# A minibinder along the edge of an acyl-CoA thioesterase

We begin with an 80-residue minibinder that lays its fourth strand alongside a strand of its target, an acyl-CoA thioesterase from Bacteroidota. All the structures and binding effects here come from computation, not measurement.

Here is the target: MSTEGPALPVGLDIAVAWGEQDLFGHVNNVVFFRWMENVRMHFLERVGLLHPRGEQAVSVILASTTCHFKRPVHWPATLHIRTGAVHVGNTSFTLAYRLTDHEGALVAEGTSVQVVYDYDVGRKVPIPASVRAAIATLA

And here is the starting design: GRLVIEDIVITGKAKVEREKDKDGKEVLVYTMTPTFKDPKGVEHELNVKIIVDVEAYQDDAEDGSEQPATPFHRIAYYEN

Folding the sequences together gives this model.
Amino acid sequence: MSTEGPALPVGLDIAVAWGEQDLFGHVNNVVFFRWMENVRMHFLERVGLLHPRGEQAVSVILASTTCHFKRPVHWPATLHIRTGAVHVGNTSFTLAYRLTDHEGALVAEGTSVQVVYDYDVGRKVPIPASVRAAIATLA
Amino acid sequence: GRLVIEDIVITGKAKVEREKDKDGKEVLVYTMTPTFKDPKGVEHELNVKIIVDVEAYQDDAEDGSEQPATPFHRIAYYEN
Repeated sequence: MSTEGPALPVGLDIAVAWGEQDLFGHVNNVVFFRWMENVRMHFLERVGLLHPRGEQAVSVILASTTCHFKRPVHWPATLHIRTGAVHVGNTSFTLAYRLTDHEGALVAEGTSVQVVYDYDVGRKVPIPASVRAAIATLA
Repeated sequence: GRLVIEDIVITGKAKVEREKDKDGKEVLVYTMTPTFKDPKGVEHELNVKIIVDVEAYQDDAEDGSEQPATPFHRIAYYEN
């Protein structure tokens, strides 16, 4: 990993909701995975892998997810989450995530592995060429 | 289609290890491999890894426990 981290071109701004805090006095860490999911959906839309339900056979299955929690978050807070592809394989790709607070301090970071899956044939398939090109263009 | 996990409880199905991260900080690492059926009936396996910086979350162990409390109660995933 470089000291500056990878370029992560897709992002969202997050206003933390009061109800996202739990009894331990900070945002429930499970909420971070929802934020990762939200920014991942934007990435998928940008590269042509997000499709309306039931309209296509080729989709994405999440094979793994990792989050490293660096510091707790307390309401009120505004956070920024960013994602981008850091590895592109034949049938899968890895997204990295960075979550920072309004001062730019690192709150959490993570990764996920997405596998391209064709539900008509019931197996993983190569990343379509158009999707692969779109991922490369975002970098 | 979406995949929903109502709760993940770190009990007999999670491996917990104490390690040092790449920066030398003490962390707790939780690993688990839940399985799900998607709305089309296909079964999937998800590898989950959660890493918690011990120093930053040490207040969660106020009762004298040597480990912080589990930092999550539920993971929900949205798929097609």

The binder's Asn47, Lys49, Ile51 and Asp53 form a ladder of backbone hydrogen bonds with the target's Ala63, Thr65, Cys67 and Phe69. At one end, binder His44 rests on target Ile61; at the other, binder Tyr57 lies against target Phe69, Arg71 and Pro72. The binder's fifth strand reaches over to target Asn29 and the helix that follows it.

Each round mutates the best design so far, which we call the incumbent, and is judged against it.

## Round 1: Phe72Gln

Phe72, on the binder's fifth strand, touches target Asn29 and Val30. It becomes a polar glutamine. All told, the Phe72Gln variant is predicted to bind about as well, and the incumbent stays.

The pose shifts and the glutamine finds no lasting partner, while binder Arg74 gains a salt bridge to target Asp22. That gain may offset the loss of the ring.

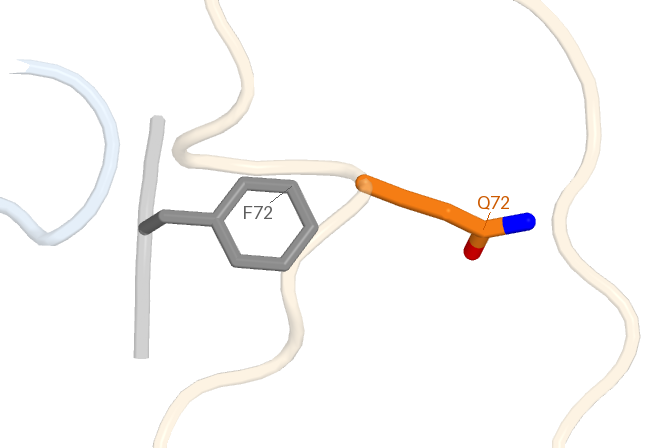
Phe72Gln, with the old binder laid onto the new pose: the old side chain is gray, the new one orange, and target residues, blue in these views, are too distant to appear. Only one of the repeated predictions is pictured each time, with dashes for its possible hydrogen bonds; a bond that most other predictions lack is treated as absent in the text.

## Round 2: Val52Phe

Binder Val52, on the pairing strand, only grazes target Phe69. What happens with a larger side chain? Variant Val52Phe is predicted to be roughly affinity-preserving, so we keep the starting design.

The new ring lies against target Asn29 and Phe69, but binder Phe72 lets go of that same asparagine. It looks like an even trade.

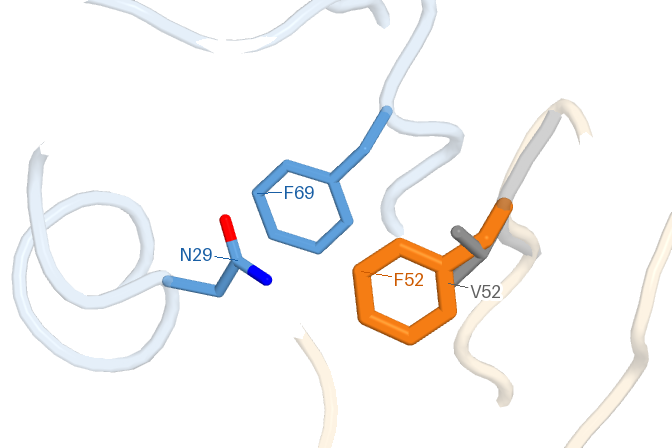
Val52Phe beside target Asn29 and Phe69.

## Round 3: Glu66Ile and Tyr78Ser

Both mutations fall on the binder's fifth strand, where Glu66 has no regular target contact and Tyr78 leans on target Glu37. Introduce Glu66Ile with Tyr78Ser and what you get is a predicted improvement in binding. This becomes the incumbent.

Neither new residue holds on to the target. The binder repositions, bringing its Phe36 onto target Ile61, while its Lys40 leaves target Tyr119 and its Phe72 leaves target Asn29. The new seating may be the benefit, but we cannot credit either mutation alone.

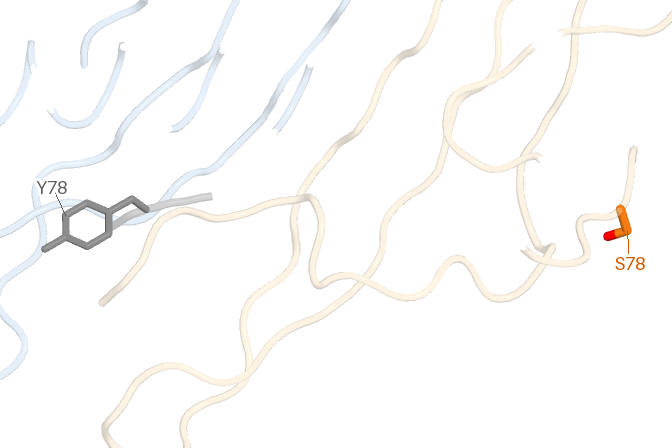
Tyr78Ser, with the old binder laid onto the new pose and no target residue near enough to draw.

## Round 4: Asp53Phe

Binder Asp53 ends the ladder, pairing with the backbone of target Phe69. It also hydrogen-bonds to target His68 and touches target Lys70. All told, the Asp53Phe variant is predicted to bind far more weakly, and we discard it.

The binder can no longer be placed reliably, so there are no new contacts to read. A plausible inference is that this spot favors a small polar group, which a bulky ring with no hydrogen-bonding group cannot replace.

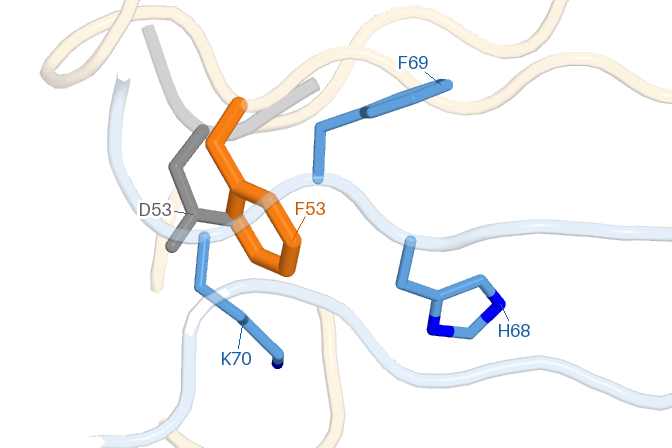
Asp53Phe with target His68, Phe69 and Lys70.

## Round 5: Val48Thr

Binder Val48 sits mid-strand against target Thr65. Threonine has nearly the same shape, with a hydroxyl in place of a methyl. Variant Val48Thr is predicted to be sharply affinity-lowering, and valine stays.

No dependable bound arrangement emerges. Since size hardly changes, polarity is the likely cause: burying a hydroxyl is costly unless it finds a hydrogen-bond partner.

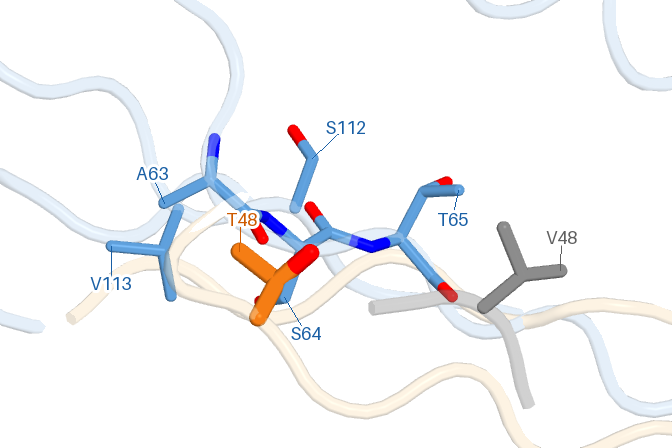
Val48Thr laid onto the earlier pose, near target Ala63, Ser64, Thr65, Ser112 and Val113.

## Round 6: Pro71Val

Back on the fifth strand, binder Pro71 touches target Asn29 and Phe69. Introduce Pro71Val and what you get is an improvement in computed binding. We carry it forward.

The pose shifts, and the valine settles against target Phe33 and Thr65. Binder Gly1 gains a backbone hydrogen bond to target Glu55, binder Leu3 meets target Gln56, and binder Lys40 returns to target Tyr119. Valine probably helps because it suits a strand better than proline and offers a compact, greasy surface to the target's aromatic ring.

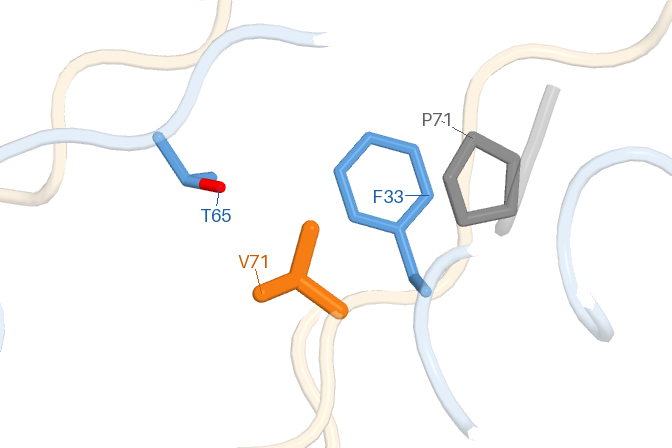
Pro71Val with target Phe33 and Thr65, the old binder laid onto the new pose.

## Round 7: Val71Glu and Phe72Tyr

Binder Val71 touches target Phe33 and Thr65, and its neighbor Phe72 now lies along target Val30, Phe33, Arg34 and Glu37. One position gains a charge, the other a hydroxyl. All told, the Val71Glu and Phe72Tyr variant binds more weakly in the prediction, so the incumbent holds.

In a shifted pose, the glutamate has no stable contact and the tyrosine merely brushes target Val30. Binder Gly1, Leu3 and Thr70 lose contacts too. The patch around target Val30 and Phe33 seems to prefer nonpolar partners, though we cannot separate the two mutations.

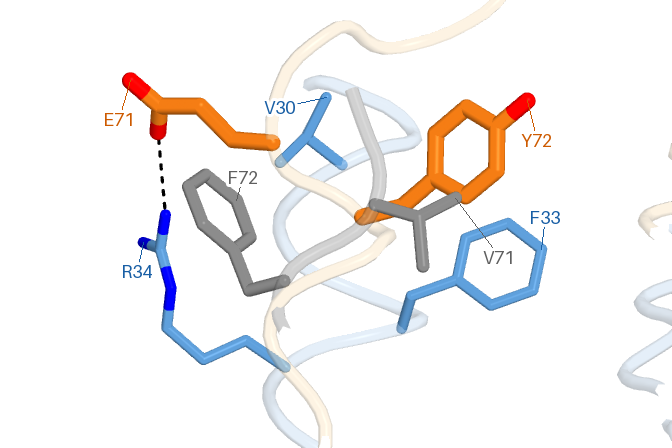
Val71Glu and Phe72Tyr near target Val30, Phe33 and Arg34, the old binder laid onto the new pose.

## Round 8: Ile50Arg and Gln67Phe

Binder Ile50, on the pairing strand, nestles against target Phe33 and Phe69, while binder Gln67, on the fifth, skims target Asn29. The variant with Ile50Arg and Gln67Phe is predicted to be strongly affinity-lowering, and we set it aside.

The complex is too uncertain to interpret. A charged arginine in place of a snug hydrophobic side chain is the natural suspect, although Gln67Phe may contribute.

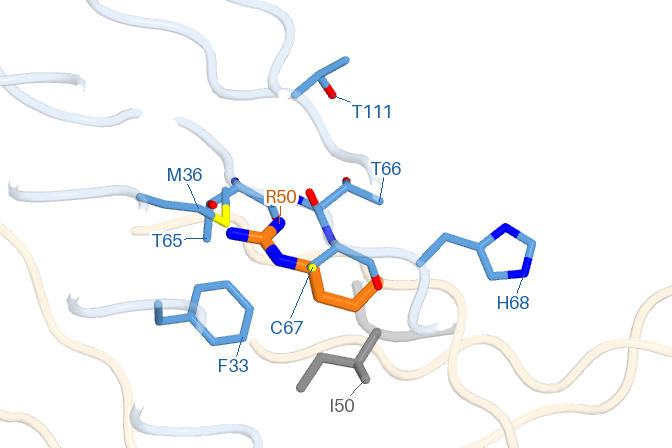
Ile50Arg laid onto the earlier pose, with target residues including Phe33, Met36, Thr65 and Cys67.

## Round 9: Tyr57Phe

Tyr57, in a binder loop, rests on target Phe69, Arg71 and Pro72 and hydrogen-bonds to that arginine's backbone. Remove its hydroxyl with Tyr57Phe and what you get is no real shift in predicted binding. The incumbent keeps its tyrosine.

The ring retains its neighbors and also touches target Lys70. The hydrogen bond goes, as do the links from binder Asp60 to target His26 and from binder Ser65 to target Phe24. In this design, the ring's packing appears to be enough.

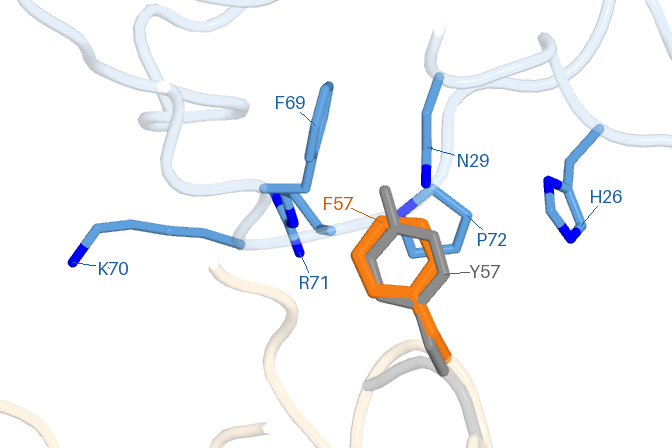
Tyr57Phe among target His26, Asn29, Phe69, Lys70, Arg71 and Pro72.

## Round 10: His44Trp

Now we cross to the opposite end of the ladder, where binder His44 touches target Ile61 and Tyr117. All told, the His44Trp variant is predicted to bind far more strongly, and it takes over as incumbent.

Tryptophan keeps those partners and reaches target Val115 as well, so its broader ring probably covers this hydrophobic patch more fully. Nearby, target Tyr119 gains a hydrogen bond with binder Asp38 and trades contact with binder Pro39 for binder Val42. Binder Asp7 escapes the like charge of target Glu37 and pairs with target Arg34, although binder Lys40 loses a salt bridge to target Asp120.

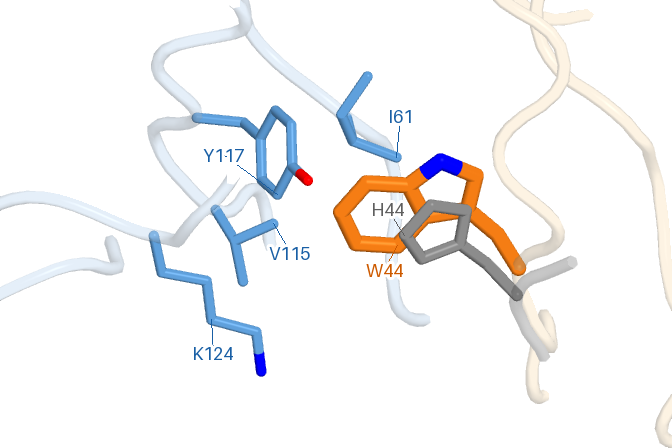
His44Trp with target Ile61, Val115, Tyr117 and Lys124.

## Round 11: Tyr57Phe

This mutation returns, now with binder Trp44 in place. Binder Tyr57 lies along target Phe69 through Pro72, still hydrogen-bonded to the backbone of target Arg71. Here, variant Tyr57Phe is predicted to be affinity-lowering, and we leave it behind.

The ring keeps its partners and adds target His26, but the hydrogen bond disappears and binder Asp53 slips off target Lys70. That bond was also lost in round 9, so its value seems to depend on the rest of the interface.

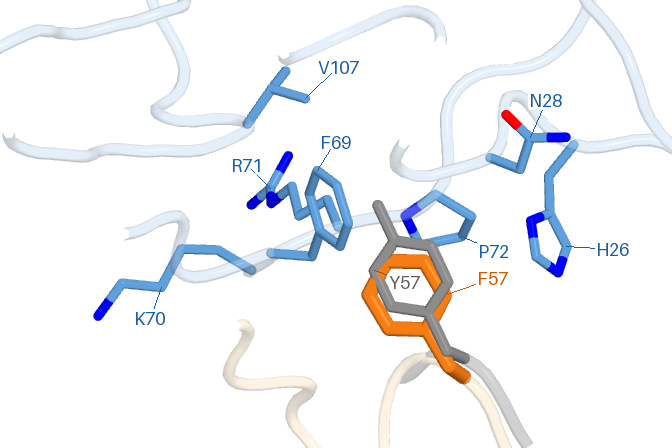
Tyr57Phe with target residues including His26, Phe69, Lys70, Arg71 and Pro72.

## Round 12: Ser78Tyr

Binder Ser78 now hydrogen-bonds to the backbone of target Gln56. Restore the original residue with Ser78Tyr and what you get is a steep decline in predicted binding. Serine stays.

The tyrosine makes that bond too, and presses against target Glu55, Gln56 and Ala57. But look elsewhere: binder Gly1, Leu3 and Asp7 lose their respective holds on target Glu55, Pro52 and Arg34. The larger side chain may win local contact at the expense of the binder's N-terminal segment.

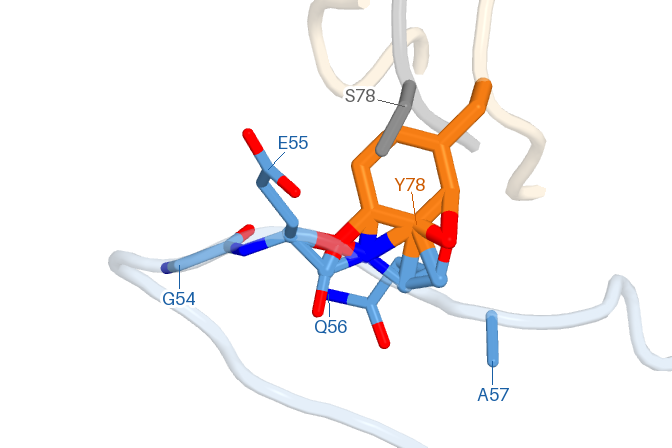
Ser78Tyr beside target Gly54, Glu55, Gln56 and Ala57.

## Round 13: Asp63Ser

Asp63 sits in a binder loop with no consistent target contact, and serine removes its charge. All told, the Asp63Ser variant is expected to bind much more weakly, so we keep the aspartate.

The serine meets target Phe24 and binder Tyr57 meets target His26, while binder Val42 leaves target Tyr119 and binder Arg74 leaves target Met41. These changes do not readily explain so large a drop.

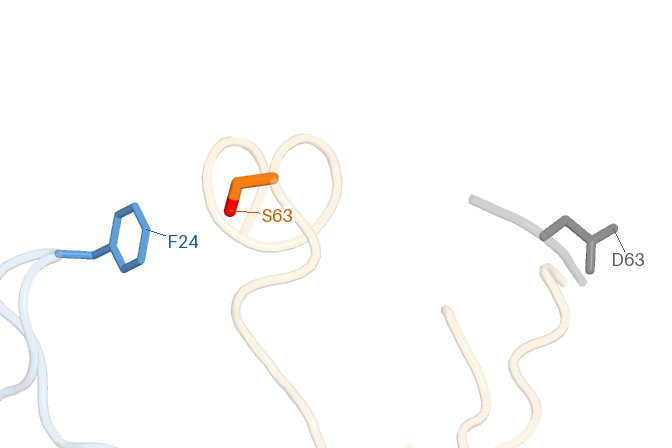
Asp63Ser near target Phe24, the old binder laid onto the new pose.

## Round 14: Val71His

In the incumbent, binder Val71 sits against target Phe33. Histidine puts a larger, more polar ring there. Variant Val71His is computed to be severely affinity-lowering, and the incumbent stands.

The histidine loses target Phe33 and only grazes target Val30. Neighboring contacts rearrange, with binder Phe72 moving from target Val30 to Phe33, and the distant binder Trp44 loses target Val115. A poor local fit apparently spreads across the interface.

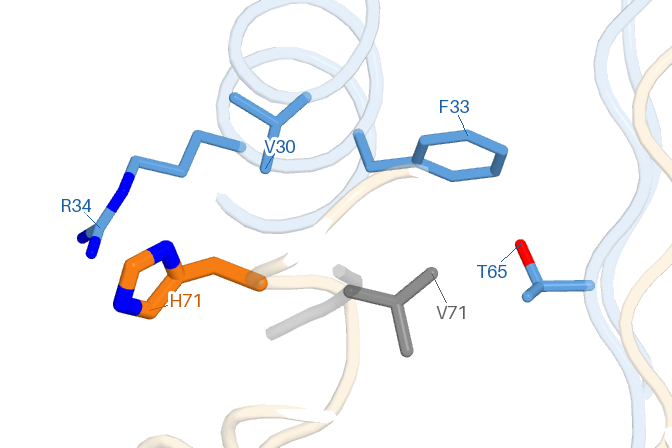
Val71His with target Val30, Phe33, Arg34 and Thr65.

## Round 15: Gln67Asn and Pro68Leu

Neither Gln67 nor Pro68, on the binder's fifth strand, keeps a contact with the target. Introduce Gln67Asn with Pro68Leu and what you get is a large fall in modelled binding. Neither is kept.

The asparagine brushes target Asn28, and the leucine finds no partner. Binder Asp7, Trp44 and Phe72 lose target Arg34, Val115 and Val30, respectively. Perhaps the proline holds a useful backbone shape, but the paired change leaves that open.

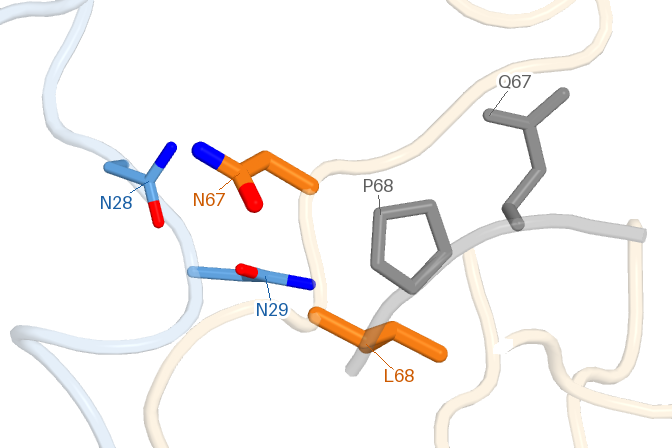
Gln67Asn and Pro68Leu near target Asn28 and Asn29, the old binder laid onto the new pose.

## Round 16: Tyr30Leu and Asp53Phe

Tyr30, on the binder's second strand, makes no sustained target contact; binder Asp53 still bonds to target His68 and Phe69 and touches target Lys70. All told, the Tyr30Leu and Asp53Phe variant is predicted to bind far more weakly, and it is dropped.

As in round 4, no trustworthy placement emerges. Asp53Phe did that by itself then, so it is the likely cause, and we learn little about Tyr30Leu.

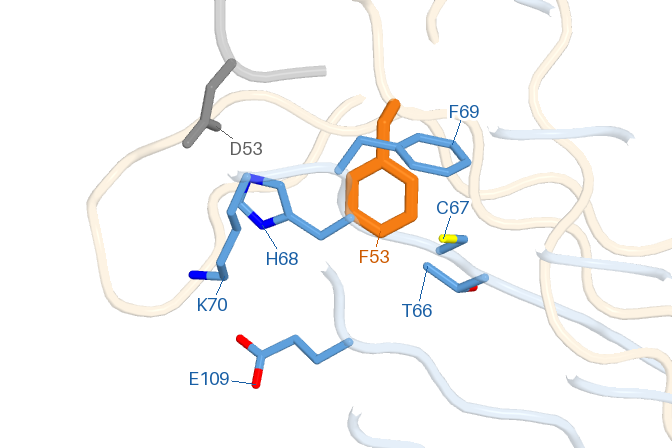
Asp53Phe laid onto the earlier pose, with target residues including His68, Phe69, Lys70 and Glu109.

## Round 17: Ile51Met and Val71Ala

Binder Ile51 pairs with the backbone of target Cys67 and Phe69 and touches target His68; binder Val71 touches target Phe33. The variant with Ile51Met and Val71Ala is predicted to be heavily affinity-lowering, leaving the incumbent in place.

Methionine preserves the isoleucine's contacts, but alanine loses touch with the target. The pose shifts, and binder Gly1, Leu3 and Trp44 all lose contacts. This suggests alanine is too short, without clearing the methionine.

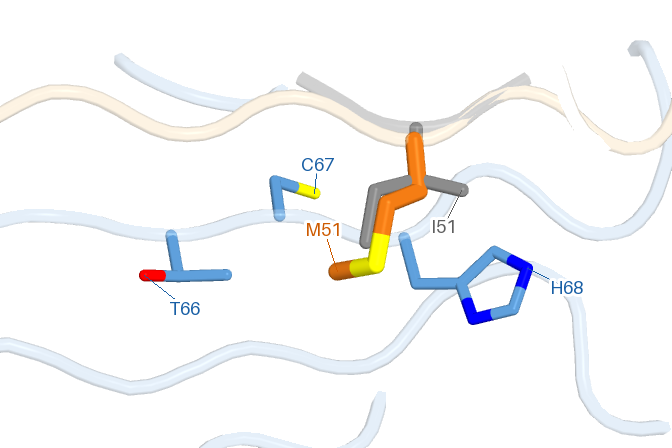
Ile51Met beside target Thr66, Cys67 and His68.

## Round 18: Val71Tyr

Here binder Val71, against target Phe33, gives way to a large aromatic side chain. Introduce Val71Tyr and what you get is a sharp decline in predicted binding. Valine stays.

The tyrosine still touches target Phe33, and binder Tyr57 gains target His26, so the contacts do not explain the loss. Taken with the other substitutions here, it suggests that valine's compact, branched shape matters.

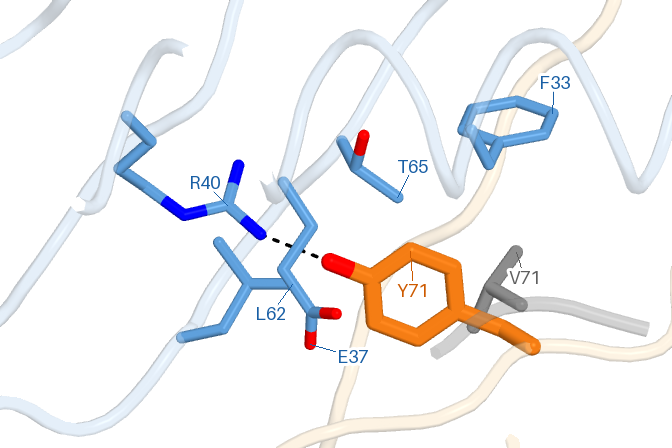
Val71Tyr with target Phe33, Glu37, Arg40, Leu62 and Thr65.

## What this target wants

The best design overall comes from round 10. It carries His44Trp, Glu66Ile, Pro71Val and Tyr78Ser, has a confidently modelled interface, and is predicted to bind far better than the start.

Here is its sequence: GRLVIEDIVITGKAKVEREKDKDGKEVLVYTMTPTFKDPKGVEWELNVKIIVDVEAYQDDAEDGSIQPATVFHRIAYSEN

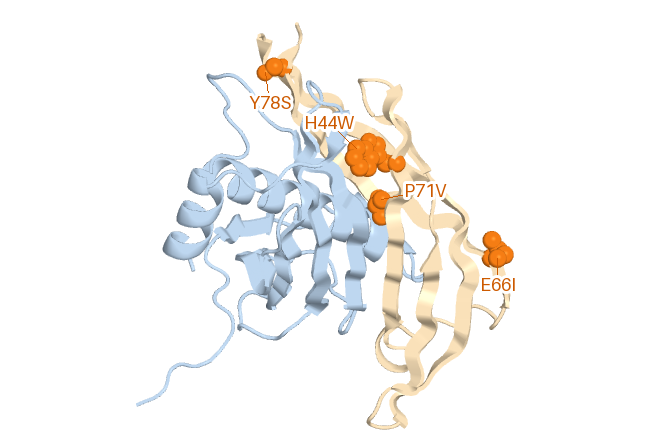
The whole final complex, with the target pale blue, the binder pale orange and the side chains that differ from the start as orange spheres.

The predictions favor a binder strand paired with the target's backbone from Ala63 to Phe69. Along that binder strand, they favor a broad aromatic at 44 to cover target Ile61, Val115 and Tyr117, nonpolar side chains at 48 and probably 50, and a small hydrogen-bonding residue, aspartate, at 53 beside target His68.

Elsewhere on the binder, they favor valine at 71 against target Phe33, a small serine at 78 by target Gln56, and an aromatic at 57, where tyrosine is the safer choice.

They argue against adding polarity or charge to the binder's hydrophobic contacts, and against large rings at its positions 53, 71 and 78. They also counsel care around binder Asp63, Gln67 and Pro68, where mutations can cost predicted affinity even though the original residues have no steady hold on the target.